# Reading an antibody interface with Imm1, one mutant at a time

The target is immunity protein Imm1 from Erythrobacter, or possibly one domain of it. Its site spans several strands and neighbouring loops, mixing hydrophobic, polar and charged side chains.

Target sequence: MSGFHSTLLLGGRPIDAVALREAIVAGSCRELQPGDYGTLQFADNGGERRTLMIEAIGGHGFSLAYDIYSQQQPMANSMWYSQGKEHAEGWLESDAEATVPASSLVSGEEAVRAIAEFLNCPVAAPASLAWTDSNNLEWPEVF

Starting antibody Fv: VH: EVQLVESGGGLVKPGGSLKLSCAASGFTSPYAWLSWVRQTPEKRLEWVAMIKYLSSKTYYPDSVKGRFTISRDNAKNTLYLQMSSLRSEDTAMYYCARWDRLWLDEYWGQGTLVTVSA VL: DIQMTQSPASQSASLGESVTITCLASQTIGYYLAWYQQKPGKSPQLLIYAAIVLKDGVPSRFSGSGSGTKFSFKISSLQAEDFVSYYCQQSKKKPWTFGGGTKLEIK

Predicted starting complex, target first:
């Protein structure tokens, strides 16, 4: 698990990337529970960084964001939100008070599957989900 | 590299007002918390204002609520603290701080000194 | 607001010894606690988050433990550079609050 960093909280308890992968493989983590949230990040020595953001929305689901940062190819820098099954307009506030697209809600089981894919191959967006470029979204005015 | 530079500190009389600025370089994400933290001469640390990058929600301790207002200009990547009805106990070093869950990083400026004295 | 009671306010110790600093929260904060180091003339620097997780680059002689309302921060095998100030901070409820600090001094 070289290059992985985690601030993910499961049941309010921190879990590192190694422990998380082991729990998924063992089948003891099959879905996220309400209130689970945090960040998984992969960074290499070449200035590449891939980040999976996980936000819980009050028992309604999870919003995922996949962030691409490349020092070598800054035109590839982008952030992508998960695309849920239903197209919803507007924005939600996550339990951790992040502003996220309402269209980004996925299930706890879909979130764990995306997490497993990220831990296996962080340089590609988790293939089990569809993703929407944040630049195609209208962000709220907050004044 | 993210850098935070505060300005606007100085000497002010009790009851006066002062506006602090924090110029940031580098990227700020939708997952960032922007804040002001003060450190008193007795070395106590206090978060005095917090705001989320894409939210109008603000948080203040009772000691400054109604007297301090945090705001930001996201286009200029600048954070502000408007202080009014200043008291001697507001004398402190004021730091601009940012925690960004996207980058897993915490950034602090070097601080700007505010002295409230008759 | 959640009050953080940090003890001791100051501690003297010798190189190579171990010290423990304690924080008590006025209500349960789960694992939402951080430990900071502050060198003279500098801003605070994060050492431990989520009560128990060392930030990357922090030496393994630093450790945190506890959850709920009682938390401990330990430095094993003290080095000369460790004789500075330390603060706990809860992140469960905004506004976040700090403990009163501990100044660590060399004997």
């Amino acid at each position: 698990m070289s290059g992985f960093h985690s601030t993910l909280l499961l049941g309010g308890r921190p879990i590192d990337a190694v422990a998380l992968r082991e729990a998924i493989v063992a089948g003891s983590c099959r879905e996220l529970q309400p209130g689970d949230y945090g960040t998984l990040q992969f960074a290499d020595n070449g200035g590449e960084r891939r980040t999976l953001m996980i936000e819980a929305i009050g028992g309604h689901g999870f919003s995922l964001a996949y962030d691409i940062y490349s020092q070598q190819q800054p035109m590839a820098n982008s952030m992508w939100y998960s695309q849920g099954k239903e197209h919803a307009e507007g924005w939600l506030e996550s339990d951790a008070e992040a502003t996220v697209p309402a269209s980004s809600l996925v299930s706890g089981e879909e979130a764990v599957r995306a997490i497993a894919e990220f831990l296996n191959c962080p340089v590609a967006a988790p293939a089990s989900l569809a993703w929407t470029d944040s630049n195609n979204l209208e962000w709220p005015e907050v004044f | 590299e993210v850098q935070l530079v505060e300005s606007g500190g100085g000497l002010v009389k009790p009851g006066g007002s002062l506006k602090l600025s924090c110029a940031a370089s580098g990227f700020t994400s939708p997952y960032a918390w922007l804040s002001w933290v003060r450190q008193t001469p007795e070395k106590r640390l206090e978060w005095v204002a917090m705001i989320k990058y894409l939210s109008s929600k603000t948080y203040y301790p009772d000691s400054v609520k109604g007297r301090f207002t945090i705001s930001r200009d996201n286009a200029k990547n600048t954070l502000y603290l408007q202080m009014s009805s200043l008291r001697s106990e507001d004398t402190a070093m004021y730091y601009c701080a940012r925690w960004d869950r996207l980058w897993l990083d915490e950034y602090w400026g070097q601080g700007t000194l505010v002295t409230v004295s008759a | 607001d959640i009050q953080m009671t940090q003890s001791p306010a100051s501690q003297s110790a010798s190189l190579g010894e171990s010290v423990t600093i304690t924080c008590l929260a006025s209500q349960t904060i789960g694992y939402y606690l951080a430990w900071y180091q502050q060198k003279p003339g500098k801003s605070p620097q994060l050492l431990i988050y989520a009560a128990i997780v060392l930030k990357d680059g922090v030496p393994s002689r630093f450790s945190g433990s506890g959850s709920g309302t009682k938390f401990s921060f330990k430095i094993s095998s003290l080095q000369a550079e460790d004789f500075v100030s330390y603060y706990c901070q809860q992140s469960k409820k905004k506004p976040w609050t700090f403990g009163g600090g501990t100044k660590l001094e060399i004997k």

HC and LC mark heavy and light chain residues, numbered sequentially along each chain; residues without a prefix are the target's. Each mutant is built on and compared with the template, the best design so far. All structures and binding effects are computed, not measured, and may be mistaken.

## What do LC K55→S and LC K93→N do?

The mutant ranks about level with the template, which stays. These positions, in CDR-L2 and CDR-L3, have no steady target contact before or after, so removing their positive charges costs no direct interaction.

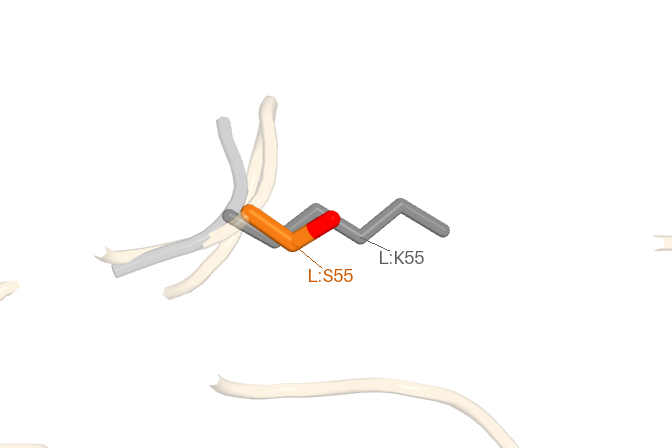
LC K55→S, with no target residue near enough to draw; close-ups show old side chains gray, new ones orange and target residues blue. Here and below, any dashes link polar atoms that lie close in one sampled model; the description keeps to bonds found in a majority of the models.

## How do HC L54→V and HC S55→Y fare?

This CDR-H2 pair outperforms the template in silico and replaces it. HC L54 packed against W139 and V142 and made a backbone hydrogen bond to T99; the shorter valine packs against T99. HC S55 only grazed V142, whereas tyrosine reaches W91. Framework HC N74 also gains a hydrogen bond to the F143 backbone. The loop may fit better, though neither substitution can take sole credit.

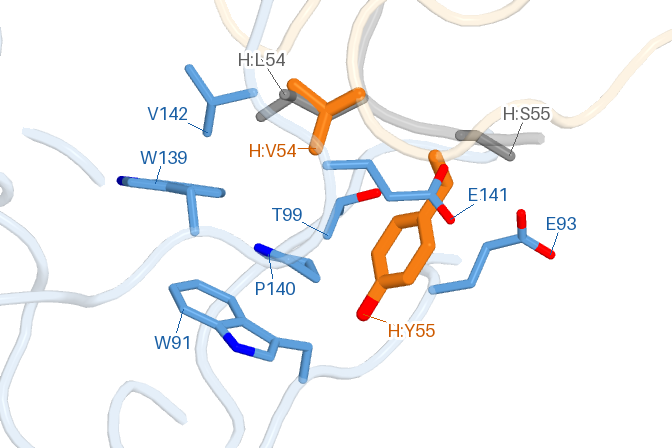
HC L54→V and HC S55→Y beside W91, T99, W139 and V142.

## What comes of HC Y53→F, HC L102→A and HC L104→H?

Predicted affinity falls sharply. In CDR-H3, HC L102 lay across T51, M53, D67 and M79; alanine keeps the backbone hydrogen bond to Q41 but packs only against M53. HC H104 retains T7 while losing leucine's contacts with T39 and Q41. HC F53 merely brushes V142. Lost leucine packing is a plausible cause, although HC R101 also loses its hydrogen bond to T39.

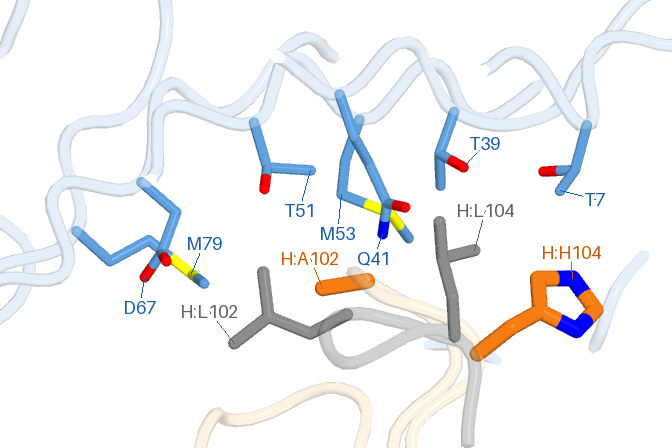
HC L102→A and HC L104→H with T7, T39, Q41, T51, M53, D67 and M79.

## Do LC I52→E and LC S91→D matter?

The ranking hardly moves, and neither is kept. Glutamate packs against P14 as isoleucine did, suggesting that this CDR-L2 contact tolerates a charged side chain. LC position 91, in CDR-L3, has no steady target contact either way.

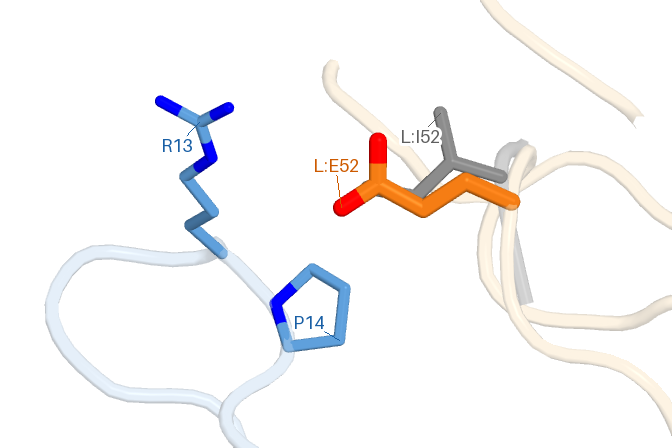
LC I52→E near R13 and P14.

## What about HC Y53→P, HC Y55→S and LC Y32→Q?

The mutant scores about the same, so the template stands. HC S55 gives up W91, LC Q32 loses tyrosine's packing against L9 and Y37, and HC P53 only skims V142. Meanwhile HC P30 gains F143. Either the lost contacts contribute little or the changes offset one another.

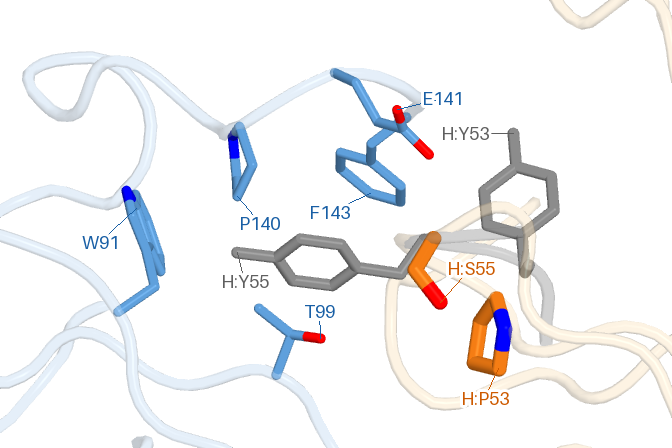
HC Y55→S and HC Y53→P with W91, T99, P140, E141 and F143.

## What happens with LC Y31→G?

It underperforms in silico. This CDR-L1 tyrosine packed against R13 and P14 and hydrogen-bonded to R13. Glycine offers a backbone hydrogen bond with G12 instead, while LC A50 and LC V53 lose P14. The ring probably helps seat the light chain on this loop.

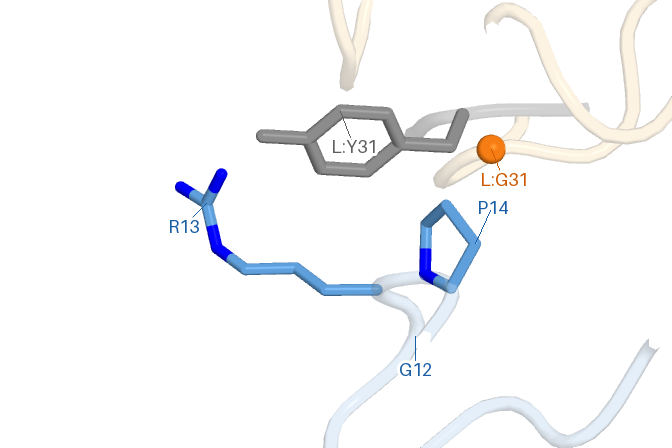
LC Y31→G beside G12, R13 and P14.

## And LC Y31→I?

The modelled interface deteriorates badly. Isoleucine packs against L9 and P14 but loses R13 entirely. Hydrophobic bulk seems a poor replacement for a flat ring with a hydroxyl, though the contacts do not explain why the drop exceeds glycine's.

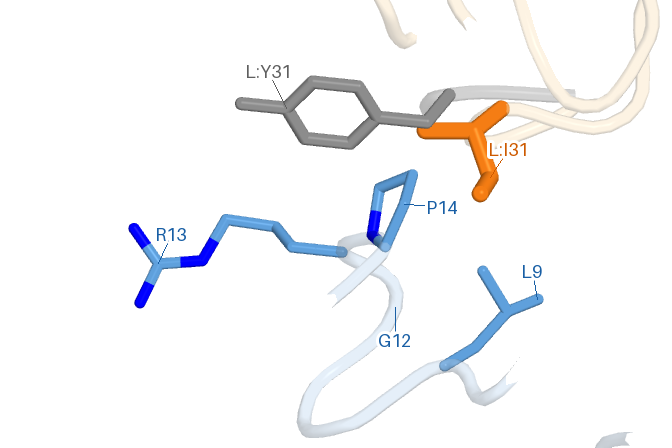
LC Y31→I with L9, G12, R13 and P14.

## Where do HC R101→N and LC Y49→L lead?

The mutant ranks far lower, with no reliable binding pose. In the template, CDR-H3's HC R101 packs against Y37 and M53, makes a backbone hydrogen bond to T39 and forms a salt bridge with E55. Asparagine lacks both its reach and its charge. Framework LC Y49 rested on T7, so its replacement may contribute too.

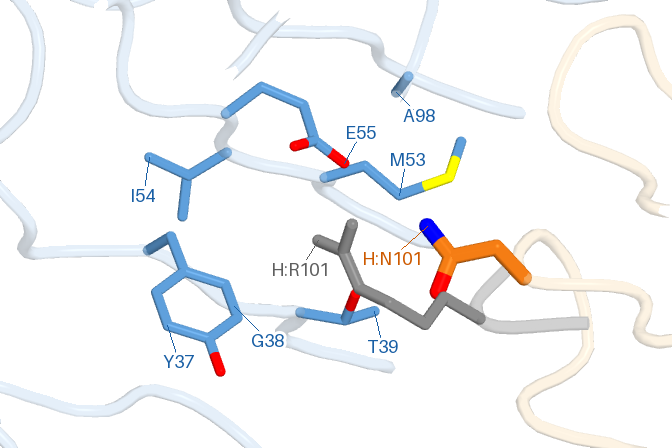
HC R101→N with Y37, T39, M53 and E55.

## How do HC Y53→M, HC S56→K and HC R101→V compare?

They score far below the template, and the binder's placement is uncertain. The two CDR-H2 positions had little target contact to lose. Suspicion therefore falls on HC V101, which cannot pair with E55, but this mutant does not isolate it.

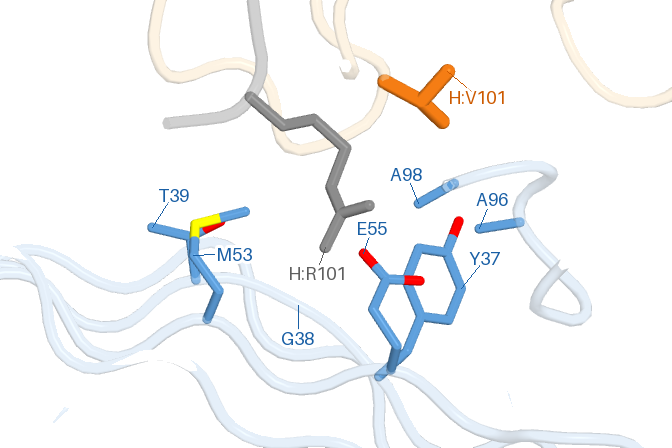
HC R101→V laid onto the template's pose, near Y37, T39, M53 and E55.

## What follows from LC I52→E, LC K55→E and LC S91→D?

Predicted affinity rises, and this mutant becomes the template. LC E52 keeps P14 and forms a salt bridge with R13; the other two make no steady target contact. Since LC I52→E and LC S91→D together were neutral earlier, LC K55→E makes the difference, alone or in combination. Serine there brought no gain alongside LC K93→N, so the negative charge may act indirectly. Its contacts offer no explanation.

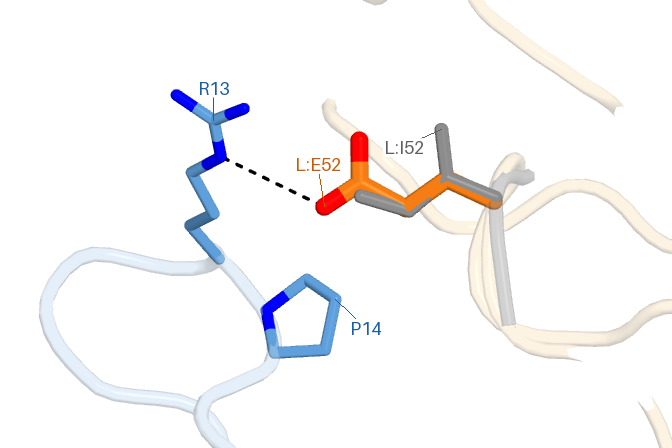
LC I52→E alongside R13 and P14.

## What does HC Y55→L change?

The modelled interface improves, and leucine is carried forward. In the current template, tyrosine only grazes E141 and V142. Leucine packs against T99 and P140 and makes a backbone hydrogen bond to E141, while framework HC R72 gains a salt bridge with E141. A compact hydrophobic side chain apparently settles here better than the ring.

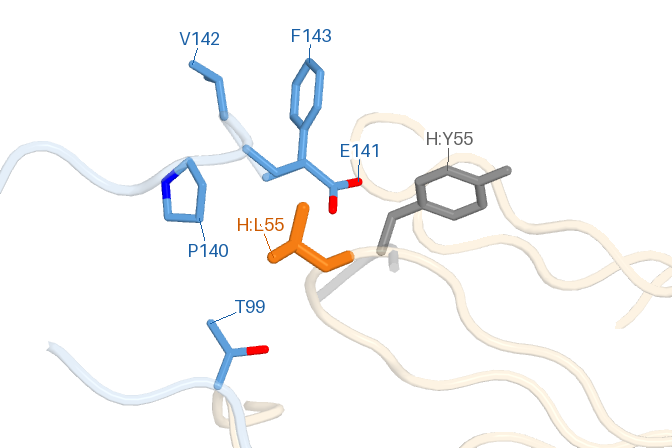
HC Y55→L with T99, P140, E141, V142 and F143.

## Is anything different with HC S56→P and LC Y32→F?

The score is essentially unchanged, and the template stays. LC F32 keeps L9 but lacks the hydroxyl that hydrogen-bonded to Y37. HC P56 packs against F143, where serine only brushed E141. HC L55 and HC R72 lose their bonds to E141, perhaps compensated by new packing around V142 and F143.

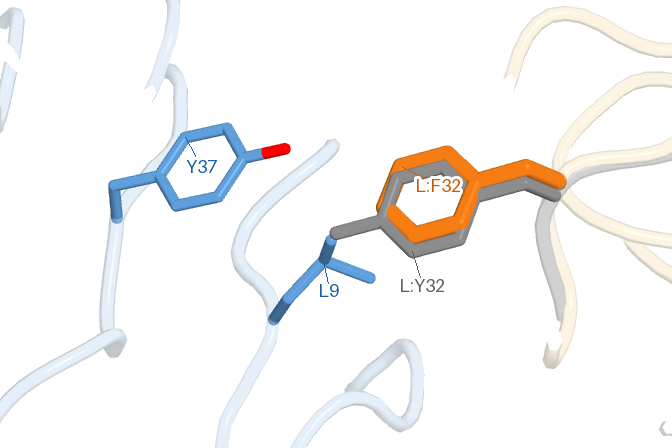
LC Y32→F beside L9 and Y37.

## How do HC Y31→L, HC W33→G and HC Y53→R turn out?

The trio underperforms heavily in silico and yields no dependable pose. In CDR-H1, HC Y31 packed against M53, E55 and A98 and hydrogen-bonded to Y81, while HC W33 lay against E97. HC Y53 now contacted F143 in the template. Removing three aromatics probably strips away too much surface, but their shares cannot be separated.

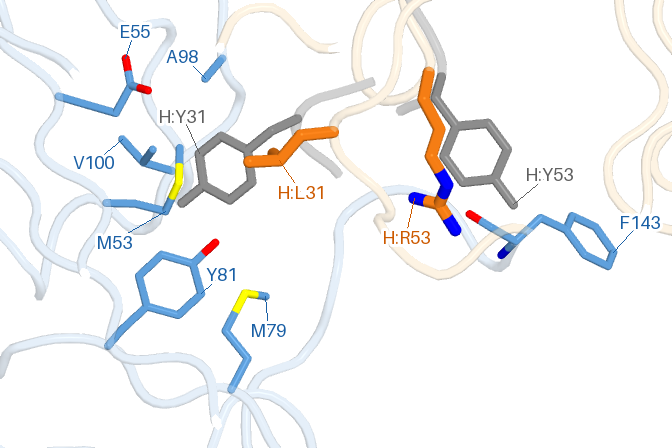
HC Y31→L and HC Y53→R laid onto the template's pose, with M53, E55, Y81, A98 and F143.

## What is the effect of HC P30→G?

Predicted affinity falls steeply. This CDR-H1 proline packed against M79 and W139. Glycine makes a backbone hydrogen bond with T99 instead, while HC Y31 loses its bond to Y81 and both heavy chain bonds to E141 disappear. Proline likely supplies loop rigidity as well as packing.

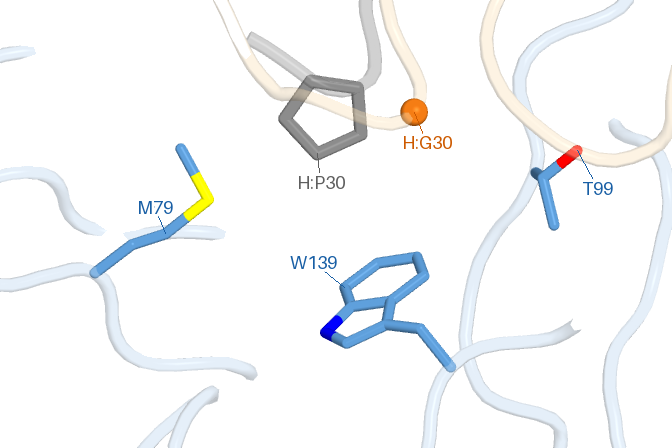
HC P30→G with M79, T99 and W139.

## What do HC P30→K, HC Y59→F and LC Y31→F bring?

The mutant scores below the template. HC K30 loses M79 but packs against W139 and F143 and hydrogen-bonds to S134. Each phenylalanine lacks a hydroxyl: HC F59, in CDR-H2, loses the hydrogen bond to E97, and LC F31 loses the one to R13 despite retaining its packing. Any of the three could contribute.

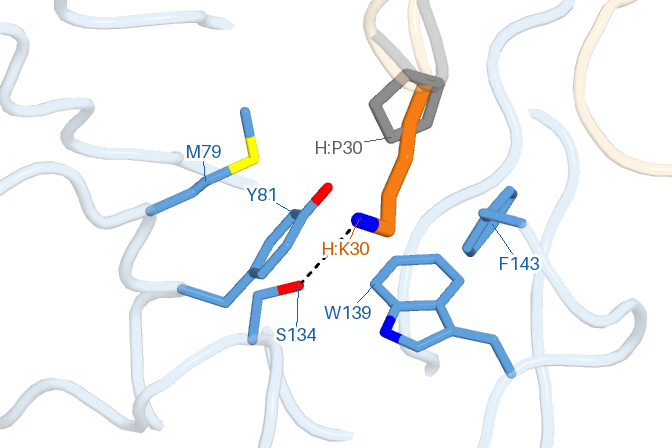
HC P30→K with M79, S134, W139 and F143.

## Where do HC L55→N, HC R101→W and LC Y32→L land?

They rank far lower. HC W101 keeps the backbone hydrogen bond to T39 but loses the E55 salt bridge and the packing against Y37 and M53. HC N55 trades leucine's contacts for a hydrogen bond to E93, and LC L32 only skims L9 and Y37. Arginine's loss is again a likely factor, though not isolated.

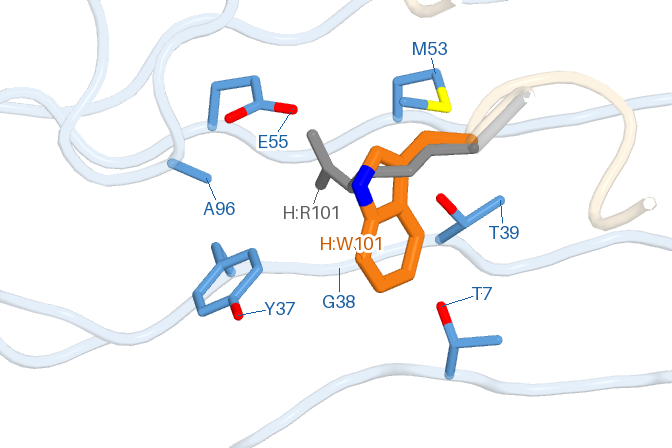
HC R101→W with Y37, T39, M53 and E55.

## What does Imm1 want from a binder?

The best design carries HC L54→V, HC S55→L (by way of tyrosine), LC I52→E, LC K55→E and LC S91→D. It ranks far above the start, with a confidently predicted interface.

Final sequence: VH: EVQLVESGGGLVKPGGSLKLSCAASGFTSPYAWLSWVRQTPEKRLEWVAMIKYVLSKTYYPDSVKGRFTISRDNAKNTLYLQMSSLRSEDTAMYYCARWDRLWLDEYWGQGTLVTVSA VL: DIQMTQSPASQSASLGESVTITCLASQTIGYYLAWYQQKPGKSPQLLIYAAEVLEDGVPSRFSGSGSGTKFSFKISSLQAEDFVSYYCQQDKKKPWTFGGGTKLEIK

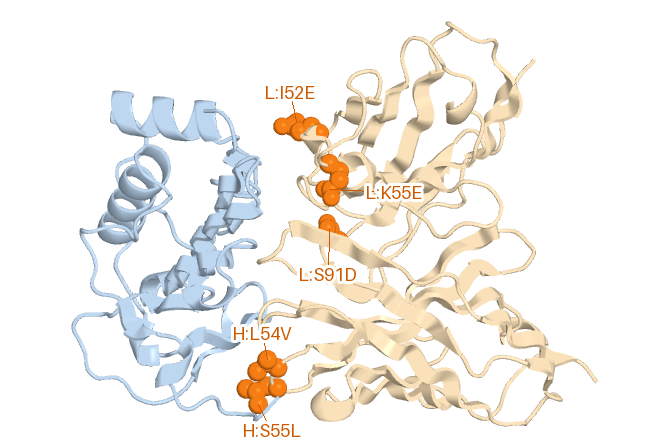
The final complex, with the target pale blue, the binder pale orange and side chains that differ from the start as orange spheres.

On the strands, the predictions favor a long, positive side chain reaching E55, as HC R101 does, followed by leucines at HC 102 and HC 104 to cover M53, T39 and Q41. They also favor HC P30 against M79 and W139, with aromatic HC Y31 and HC W33 nearby. Of these, only the proline was changed alone.

Around T99 and P140, they favor compact hydrophobics: HC V54 and HC L55. The acidic E93 and E97 are met by HC K52, HC K57, LC K94 and the hydroxyl of HC Y59, though the lysines were never varied. The R13 and P14 loop prefers tyrosine at LC 31. The acidic light chain trio helps as a set, although the LC E52 salt bridge is absent from the final model.

The predictions argue against glycine at HC 30, glycine or isoleucine at LC 31, and combinations that remove HC R101, the two CDR-H3 leucines or the CDR-H1 aromatics.